# Fitting a minibinder to a DUF4327 family protein

The starting design is a 79-residue minibinder that lays two helices and their connecting loop against a DUF4327 family protein from Cyanophyceae. All structures and binding outcomes here are computational predictions, not assay results.

Target sequence: MNQQVVHPMVKLQRQVRSLVDSKMIKPTDSIWKIALLYGDDWAYWKSELLEFEFSMQDPVSDLLAVESWEEDS

Starting binder: SNKEYVREAFIHTMAWIKEVPNFTRDQQIIQVKGMIGFVNNVRALILEHAEELGEDYDRFLKTADSLLKILKKMLKALN

Predicted starting complex, target first:
Amino acid sequence: MNQQVVHPMVKLQRQVRSLVDSKMIKPTDSIWKIALLYGDDWAYWKSELLEFEFSMQDPVSDLLAVESWEEDS
Amino acid sequence: SNKEYVREAFIHTMAWIKEVPNFTRDQQIIQVKGMIGFVNNVRALILEHAEELGEDYDRFLKTADSLLKILKKMLKALN
Repeated sequence: MNQQVVHPMVKLQRQVRSLVDSKMIKPTDSIWKIALLYGDDWAYWKSELLEFEFSMQDPVSDLLAVESWEEDS
Repeated sequence: SNKEYVREAFIHTMAWIKEVPNFTRDQQIIQVKGMIGFVNNVRALILEHAEELGEDYDRFLKTADSLLKILKKMLKALN
């Protein structure tokens, strides 16, 4: 199962999917919920999400729907 | 703007604090620890952008410190 993936956003995506599966957050929650849970690590993930044109108000489901991060934008 | 980001960050933190009791103890610990780290990040952002924040600086810093006190008290009660 664990195929090595160069892109760091796949790691975030998998972690967020796990949070949804465990019902810690809902797919309809905003990216703010990810920010609150990631704490000290958020500054790093914030810069990555902004580079891919995500907004804090976007639903978690939009993040989970991305199928490819390569050459995005 | 950083001013709007900090306002939104506080709003969402306070809203989620109200939801924490609805989760399991282990989940609450994870949530509260996350929020402490997040508010520390916001506090650092406030310090970094003091000039831009102007007259809001003191108020934002006090709010961040108040939230940290609340969250740390919650964490202590969970442990």

Binder helix 1 runs across target W32, K33 and L36. The loop and the beginning of helix 2 gather around target M24, and farther along, binder F38 rests against target W32, A35, L36 and W42.

Each variant is made from, and compared with, the best design so far, called the parent sequence. Residues belong to the binder unless marked as the target's.

## Helix 1 and its neighbours

Y5 lies against target W32 and K46 and hydrogen-bonds to target W42, while E8 touches target W32. What happens to binding with Y5->F + E8->K?

Result: Predicted binding gets much weaker, and the parent sequence stays. Both positions keep their packing, and N41 gains a hydrogen bond to the backbone of target G39, but the bond to target W42 disappears. The missing tyrosine hydroxyl, the reversed charge or both may be responsible.

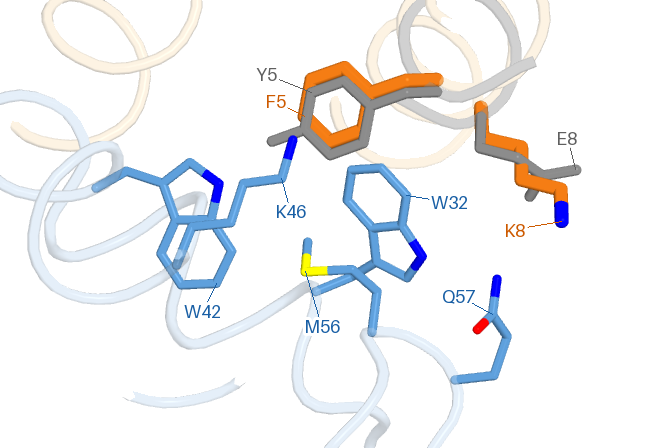
Y5->F + E8->K near target W32, W42 and K46, with old side chains in gray, new ones in orange and target residues in blue. The close-ups each come from a single predicted structure, whose polar contacts are dashed; a bond that most other predictions lack is treated as absent in the text.

E19 forms a salt bridge with target K33, and F23 in the loop rests on target M24. Should E19->D + F23->L be carried forward?

Result: No; the pair is predicted to undermine binding severely. D19 keeps the salt bridge and N41 bonds to the backbone of target G39, but L23, I30 and Q31 all lose their hold on target M24. Loosening that cluster is the likely cost.

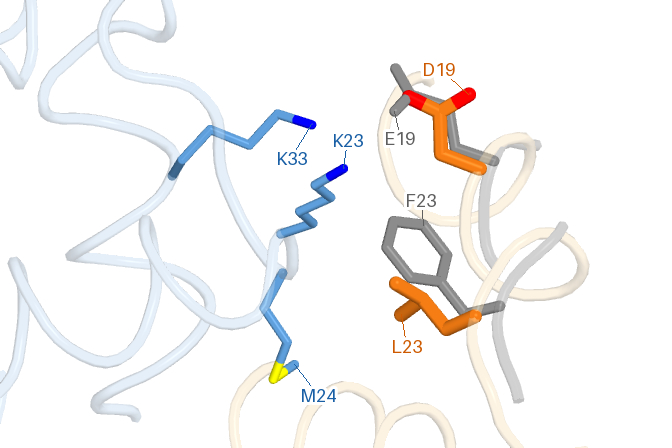
E19->D + F23->L beside target K23, M24 and K33.

H12 packs against and hydrogen-bonds to target W32, while N41 on helix 2 grazes target D40 and A43. What is the expected effect of H12->Y + N41->R?

Result: It is expected to diminish binding greatly. The variant has no reliable placement on the target, so contacts cannot explain the loss.

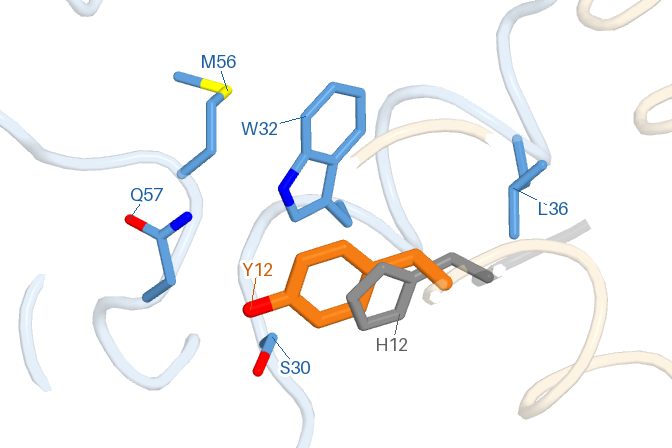
H12->Y with target S30, W32 and L36.

A9 sits against target W32, and M35 meets target L36 through packing and a backbone-to-backbone hydrogen bond. Is A9->G + M35->L enhancing, neutral or detrimental?

Result: Detrimental to predicted affinity. L35 keeps both interactions, while G9 only brushes target W32 and L36. The lost methyl group or leucine's different shape could account for the decline.

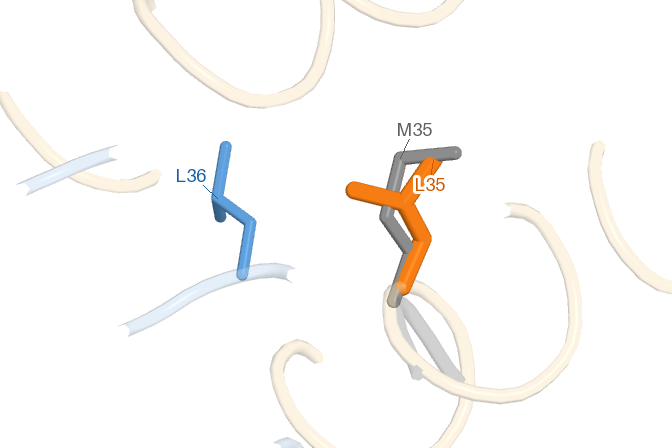
M35->L next to target L36.

T13 leans on target L36, and E19 pairs with target K33. What would you anticipate from T13->F + E19->W?

Result: A steep decline in predicted binding, with no dependable bound arrangement. Tryptophan cannot form the salt bridge, and either new ring may crowd the interface.

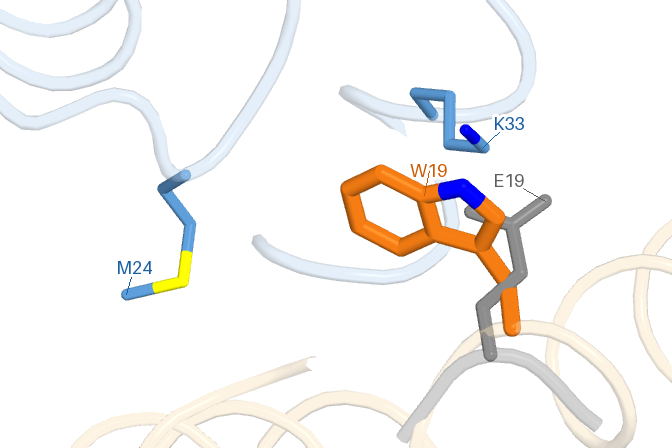
E19->W laid onto the earlier design's pose, near target M24 and K33.

## Aromatic side chains at the interface

W16 on helix 1 covers target I25, K33, L36 and L37, whereas N41 hardly reaches target D40 and A43. How does binding respond to W16->F + N41->H?

Result: It is predicted to improve, and this variant becomes the parent sequence. F16 gives up target I25 but keeps its other partners, and H41 now packs against target W42 and A43. The histidine ring plausibly extends the interface, though neither mutation is tested alone.

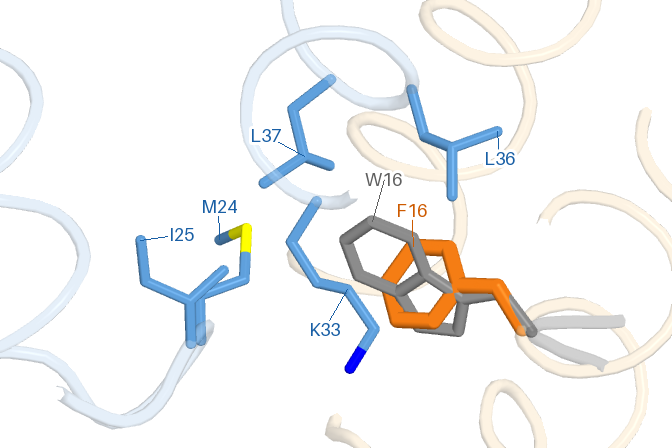
W16->F among target I25, K33, L36 and L37.

Y5 and H12 both touch target W32, and they hydrogen-bond to target W42 and W32, respectively. Does Y5->N + H12->Y belong in the design?

Result: No; it seems to undermine modelled binding severely. No convincing complex forms, perhaps because asparagine lacks tyrosine's reach and a larger ring fits poorly at position 12.

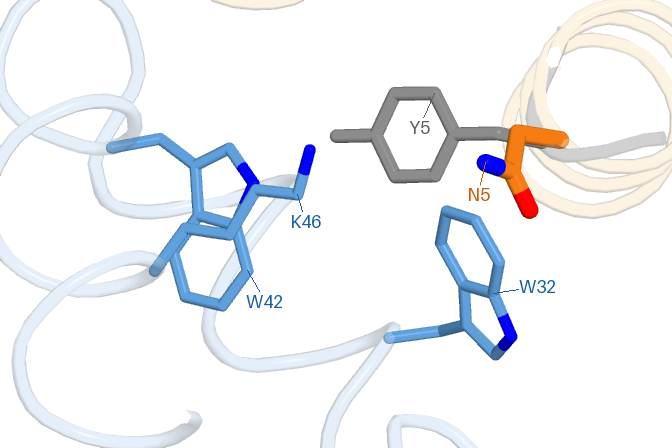
Y5->N superimposed on the earlier design's pose, with target W32, W42 and K46.

Y5 contacts target W32, W42 and K46, while Q27 on helix 2 touches target M24 and bonds to the backbone of target S22. What should we expect of Y5->Q + Q27->W?

Result: Binding is expected to fall sharply, and the binder's position becomes uncertain. Losing the ring at position 5 and the hydrogen-bonding amide at 27 may weaken both ends of the interface.

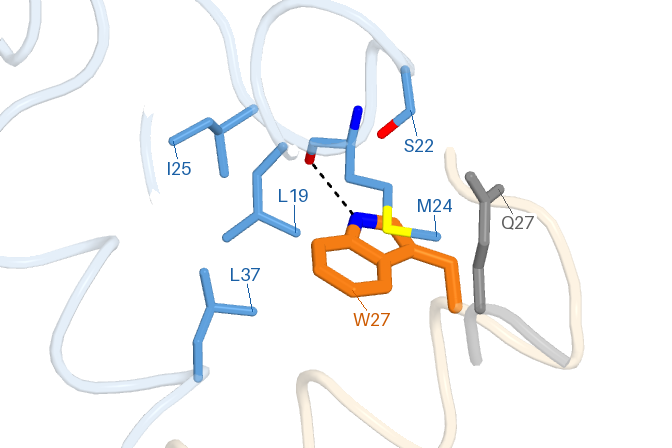
Q27->W near target S22, M24 and L37.

## The middle of helix 2

F16 rests on target K33, L36 and L37, and G34 skims target L36, L37 and G39. How would you classify F16->D + G34->M?

Result: Strongly detrimental to computed affinity, leaving no trustworthy pose. Aspartate would bring a charge against leucines, and methionine needs room that glycine does not, so either may disrupt the fit.

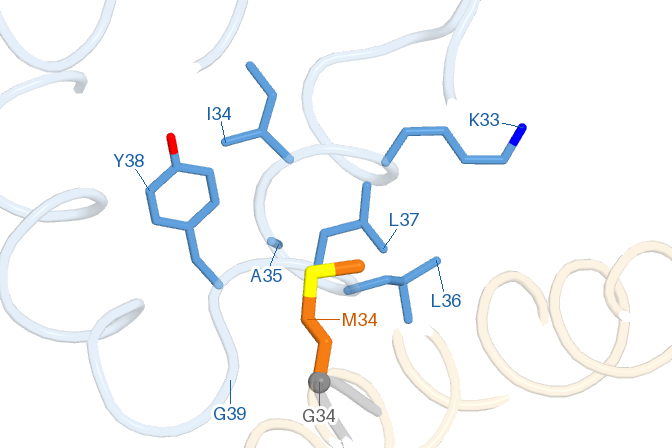
G34->M laid onto the earlier design's pose, facing target L36, L37 and G39.

Q31 lies against target M24 and L37, about one helical turn from G34 and its light contact with target L36, L37 and G39. What outcome would you anticipate for Q31->W + G34->F?

Result: A large decline in predicted binding. The binder finds no settled position, possibly because two bulky rings hold helix 2 away from the target.

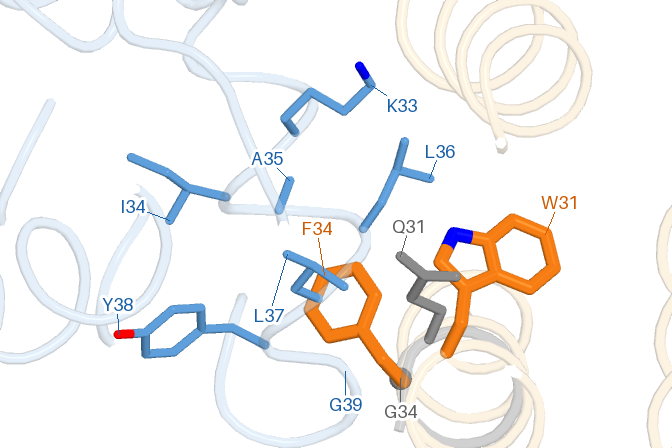
Q31->W + G34->F overlaid on the earlier design's pose, with target L36, L37, Y38 and G39.

T13 touches target L36, which G34 also approaches. What happens if we go with T13->I + G34->F?

Result: Modelled binding gets much weaker, without a reliable complex. Crowding at position 34 is again plausible, although replacing threonine may also matter.

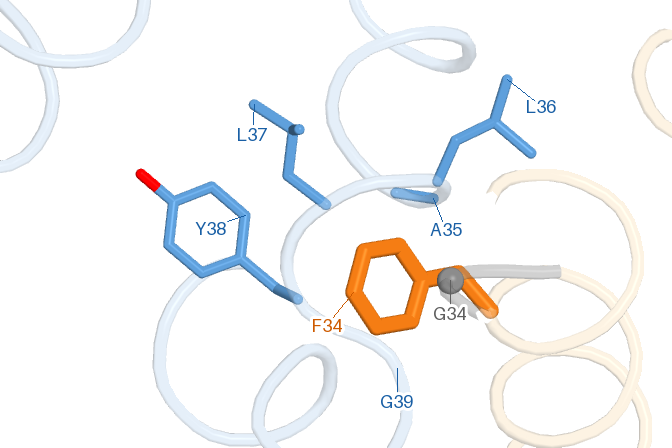
G34->F beside target L36, L37, Y38 and G39.

A9 contacts target W32, and Q31 contacts target M24 and L37. Should A9->G + Q31->I be carried forward?

Result: Yes; it is predicted to boost binding, and both mutations join the parent sequence. G9 only grazes target W32, while I31 keeps both of glutamine's partners. Isoleucine probably suits those nonpolar side chains better than an amide does. A9->G has now accompanied both a loss and a gain, and its own effect remains unknown.

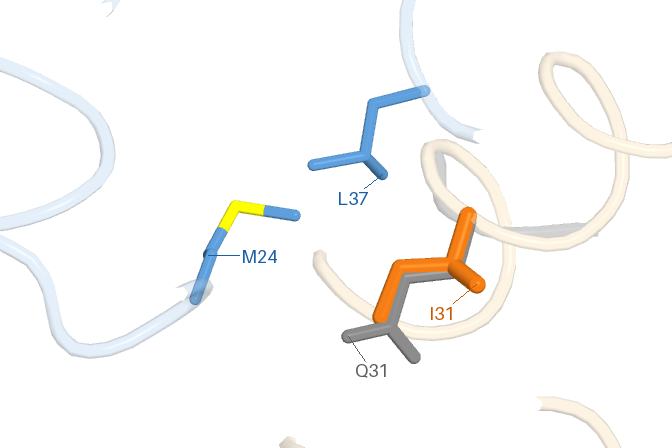
Q31->I with target M24 and L37.

## Around target W32 and M24

H12 packs against and hydrogen-bonds to target W32, while H49 on helix 2 has no lasting target contact. What is the expected effect of H12->Q + H49->Y?

Result: Binding is expected to be roughly unchanged, so the parent sequence stays. Q12 keeps the packing without the hydrogen bond, and Y49 gains no steady partner. That bond may be dispensable.

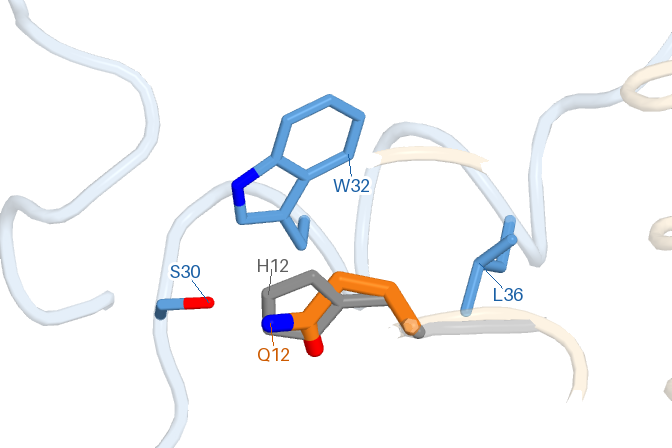
H12->Q near target S30, W32 and L36.

F23 and I31 both press on target M24, and I31 also meets target L37. Is F23->L + I31->K enhancing, neutral or detrimental?

Result: Highly detrimental to predicted affinity, with no clear placement of the binder. Removing a ring and adding a charge probably disrupts this nonpolar cluster.

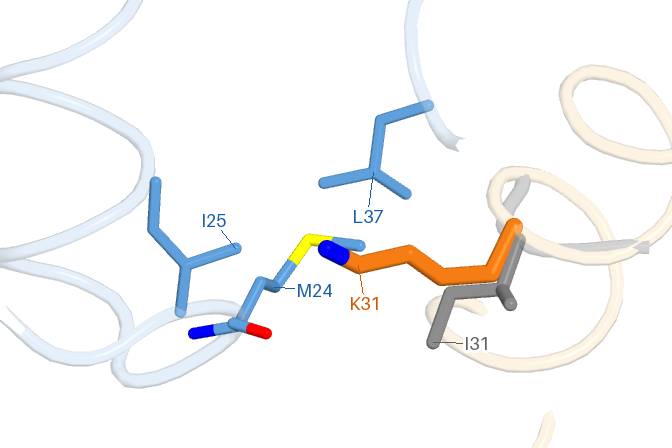
I31->K laid onto the earlier design's pose, near target M24, I25 and L37.

Y5 and H12 both lie against target W32, with Y5 also reaching target W42 and K46. If you tried Y5->Q + H12->M, what would you anticipate?

Result: A severe decline in computed binding, and no dependable pose. Every variant replacing Y5 fares badly, which suggests that tyrosine matters, although each carries a second mutation.

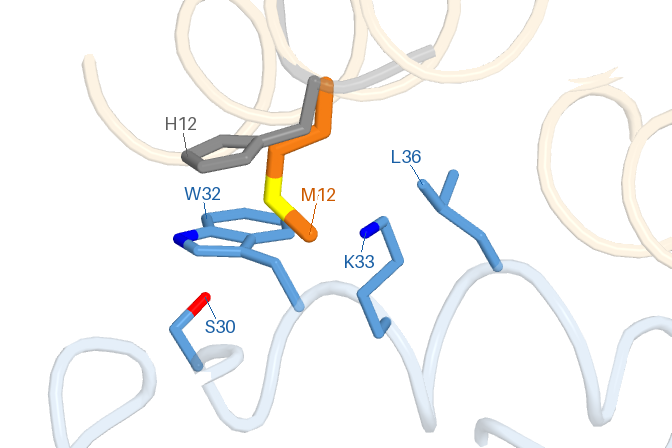
H12->M superimposed on the earlier design's pose, with target W32, K33 and L36.

H12 has its packing and hydrogen bond with target W32, whereas A50 on helix 2 makes no consistent target contact. What does H12->Q + A50->K do to binding?

Result: Nothing much; predicted binding is about the same, and the parent sequence is retained. Q12 again keeps only the packing, and K50 finds no regular partner, supporting the idea that the hydrogen bond adds little.

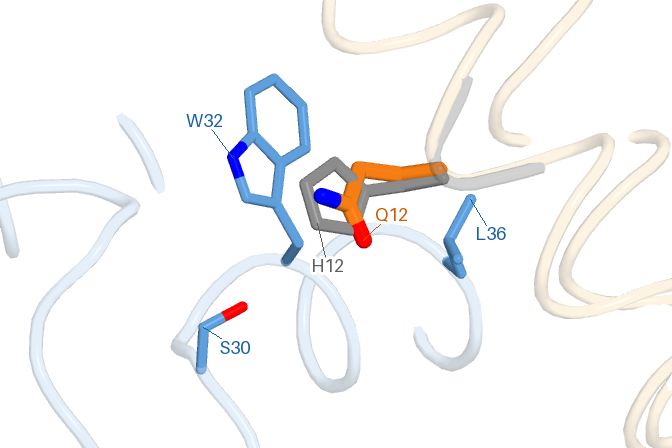
H12->Q alongside target S30, W32 and L36.

## Facing target L36 to G39

F16 covers target K33, L36 and L37, and G34 brushes target L36, L37 and G39. Is F16->W + G34->R worth adopting?

Result: No; it seems to undermine modelled binding. W16 keeps the same partners. R34 packs against target L37 and Y38, hydrogen-bonds to their backbones and forms a salt bridge with target D41. However, Q27 and I30 lose their packing on target M24, and I31 loses target L37. Accommodating arginine may shift helix 2, costing more than the new contacts repay.

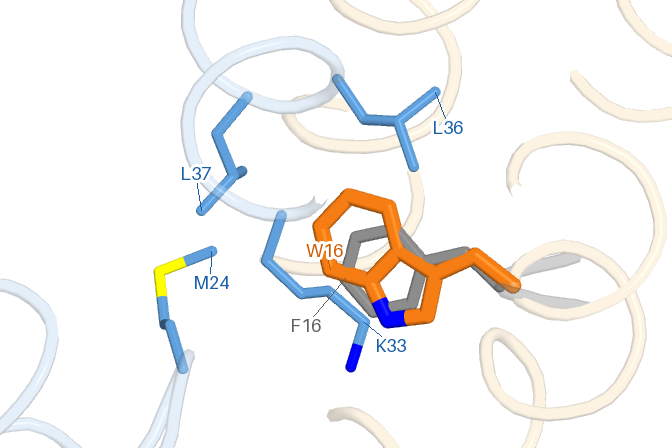
F16->W among target M24, K33, L36 and L37.

M35 holds target L36 by packing and a backbone hydrogen bond, while G37 lightly touches target G39 and D40. What effect is expected from M35->I + G37->R?

Result: It is expected to diminish binding greatly. R37 bonds to the backbone of target L37 and rests on target G39, but I35 keeps only its backbone bond, and F38 and H41 both lose target W42. The lost packing probably outweighs the gains.

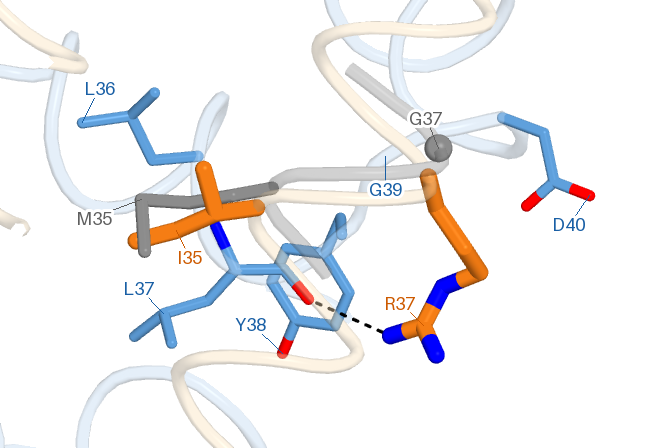
M35->I + G37->R with target L36, L37, G39 and D40.

F16 sits on target K33, L36 and L37, and G34 just reaches the same leucines. How would you classify F16->W + G34->V?

Result: Strongly detrimental to predicted affinity, with no credible bound pose. Since W16 is accommodated in the starting design, crowding by the branched valine is the likelier cause, though it is not isolated here.

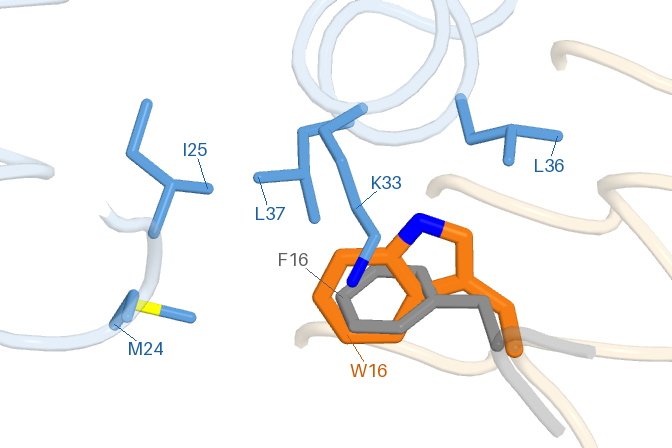
F16->W near target I25, K33, L36 and L37.

## The whole interface

The best design overall carries A9->G + W16->F + Q31->I + N41->H. It is predicted to bind better than the starting design, and its interface is modelled with confidence.

Final binder: SNKEYVREGFIHTMAFIKEVPNFTRDQQIIIVKGMIGFVNHVRALILEHAEELGEDYDRFLKTADSLLKILKKMLKALN

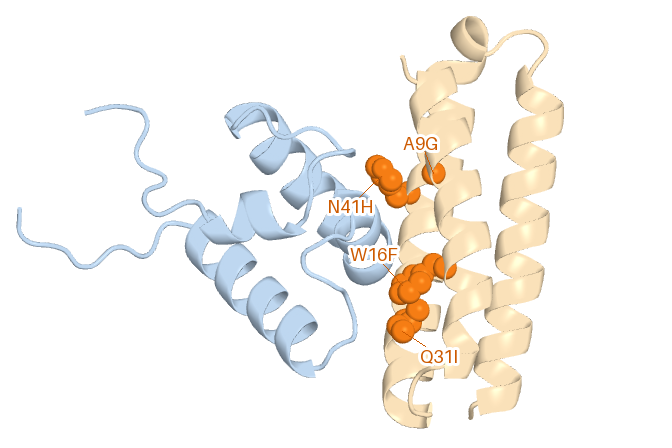
The final complex, with the target in pale blue, the binder in pale orange and side chains that differ from the start as orange spheres.

Because mutations come in pairs, the preferences of single positions are inferences. On helix 1, the predictions favor tyrosine at position 5, offering a ring to target W32 and a hydrogen bond to target W42, and an aromatic residue at 16 over target L36 and L37. Position 12 accepts histidine or glutamine, and an acidic residue at 19 pairs with target K33.

Around target M24, the predictions favor a nonpolar cluster of F23, I30 and I31, edged by the hydrogen-bonding Q27. Farther along helix 2, they favor glycine at 34 and 37, methionine at 35 against target L36, and the rings of F38 and H41 against target W42, although F38 is never varied.

The changes to avoid are replacing Y5 or F23, putting charge at 16 or 31, and adding bulk where helix 2 passes close to the target. Even extra hydrogen bonds or a salt bridge come with weaker predicted binding when existing packing is lost.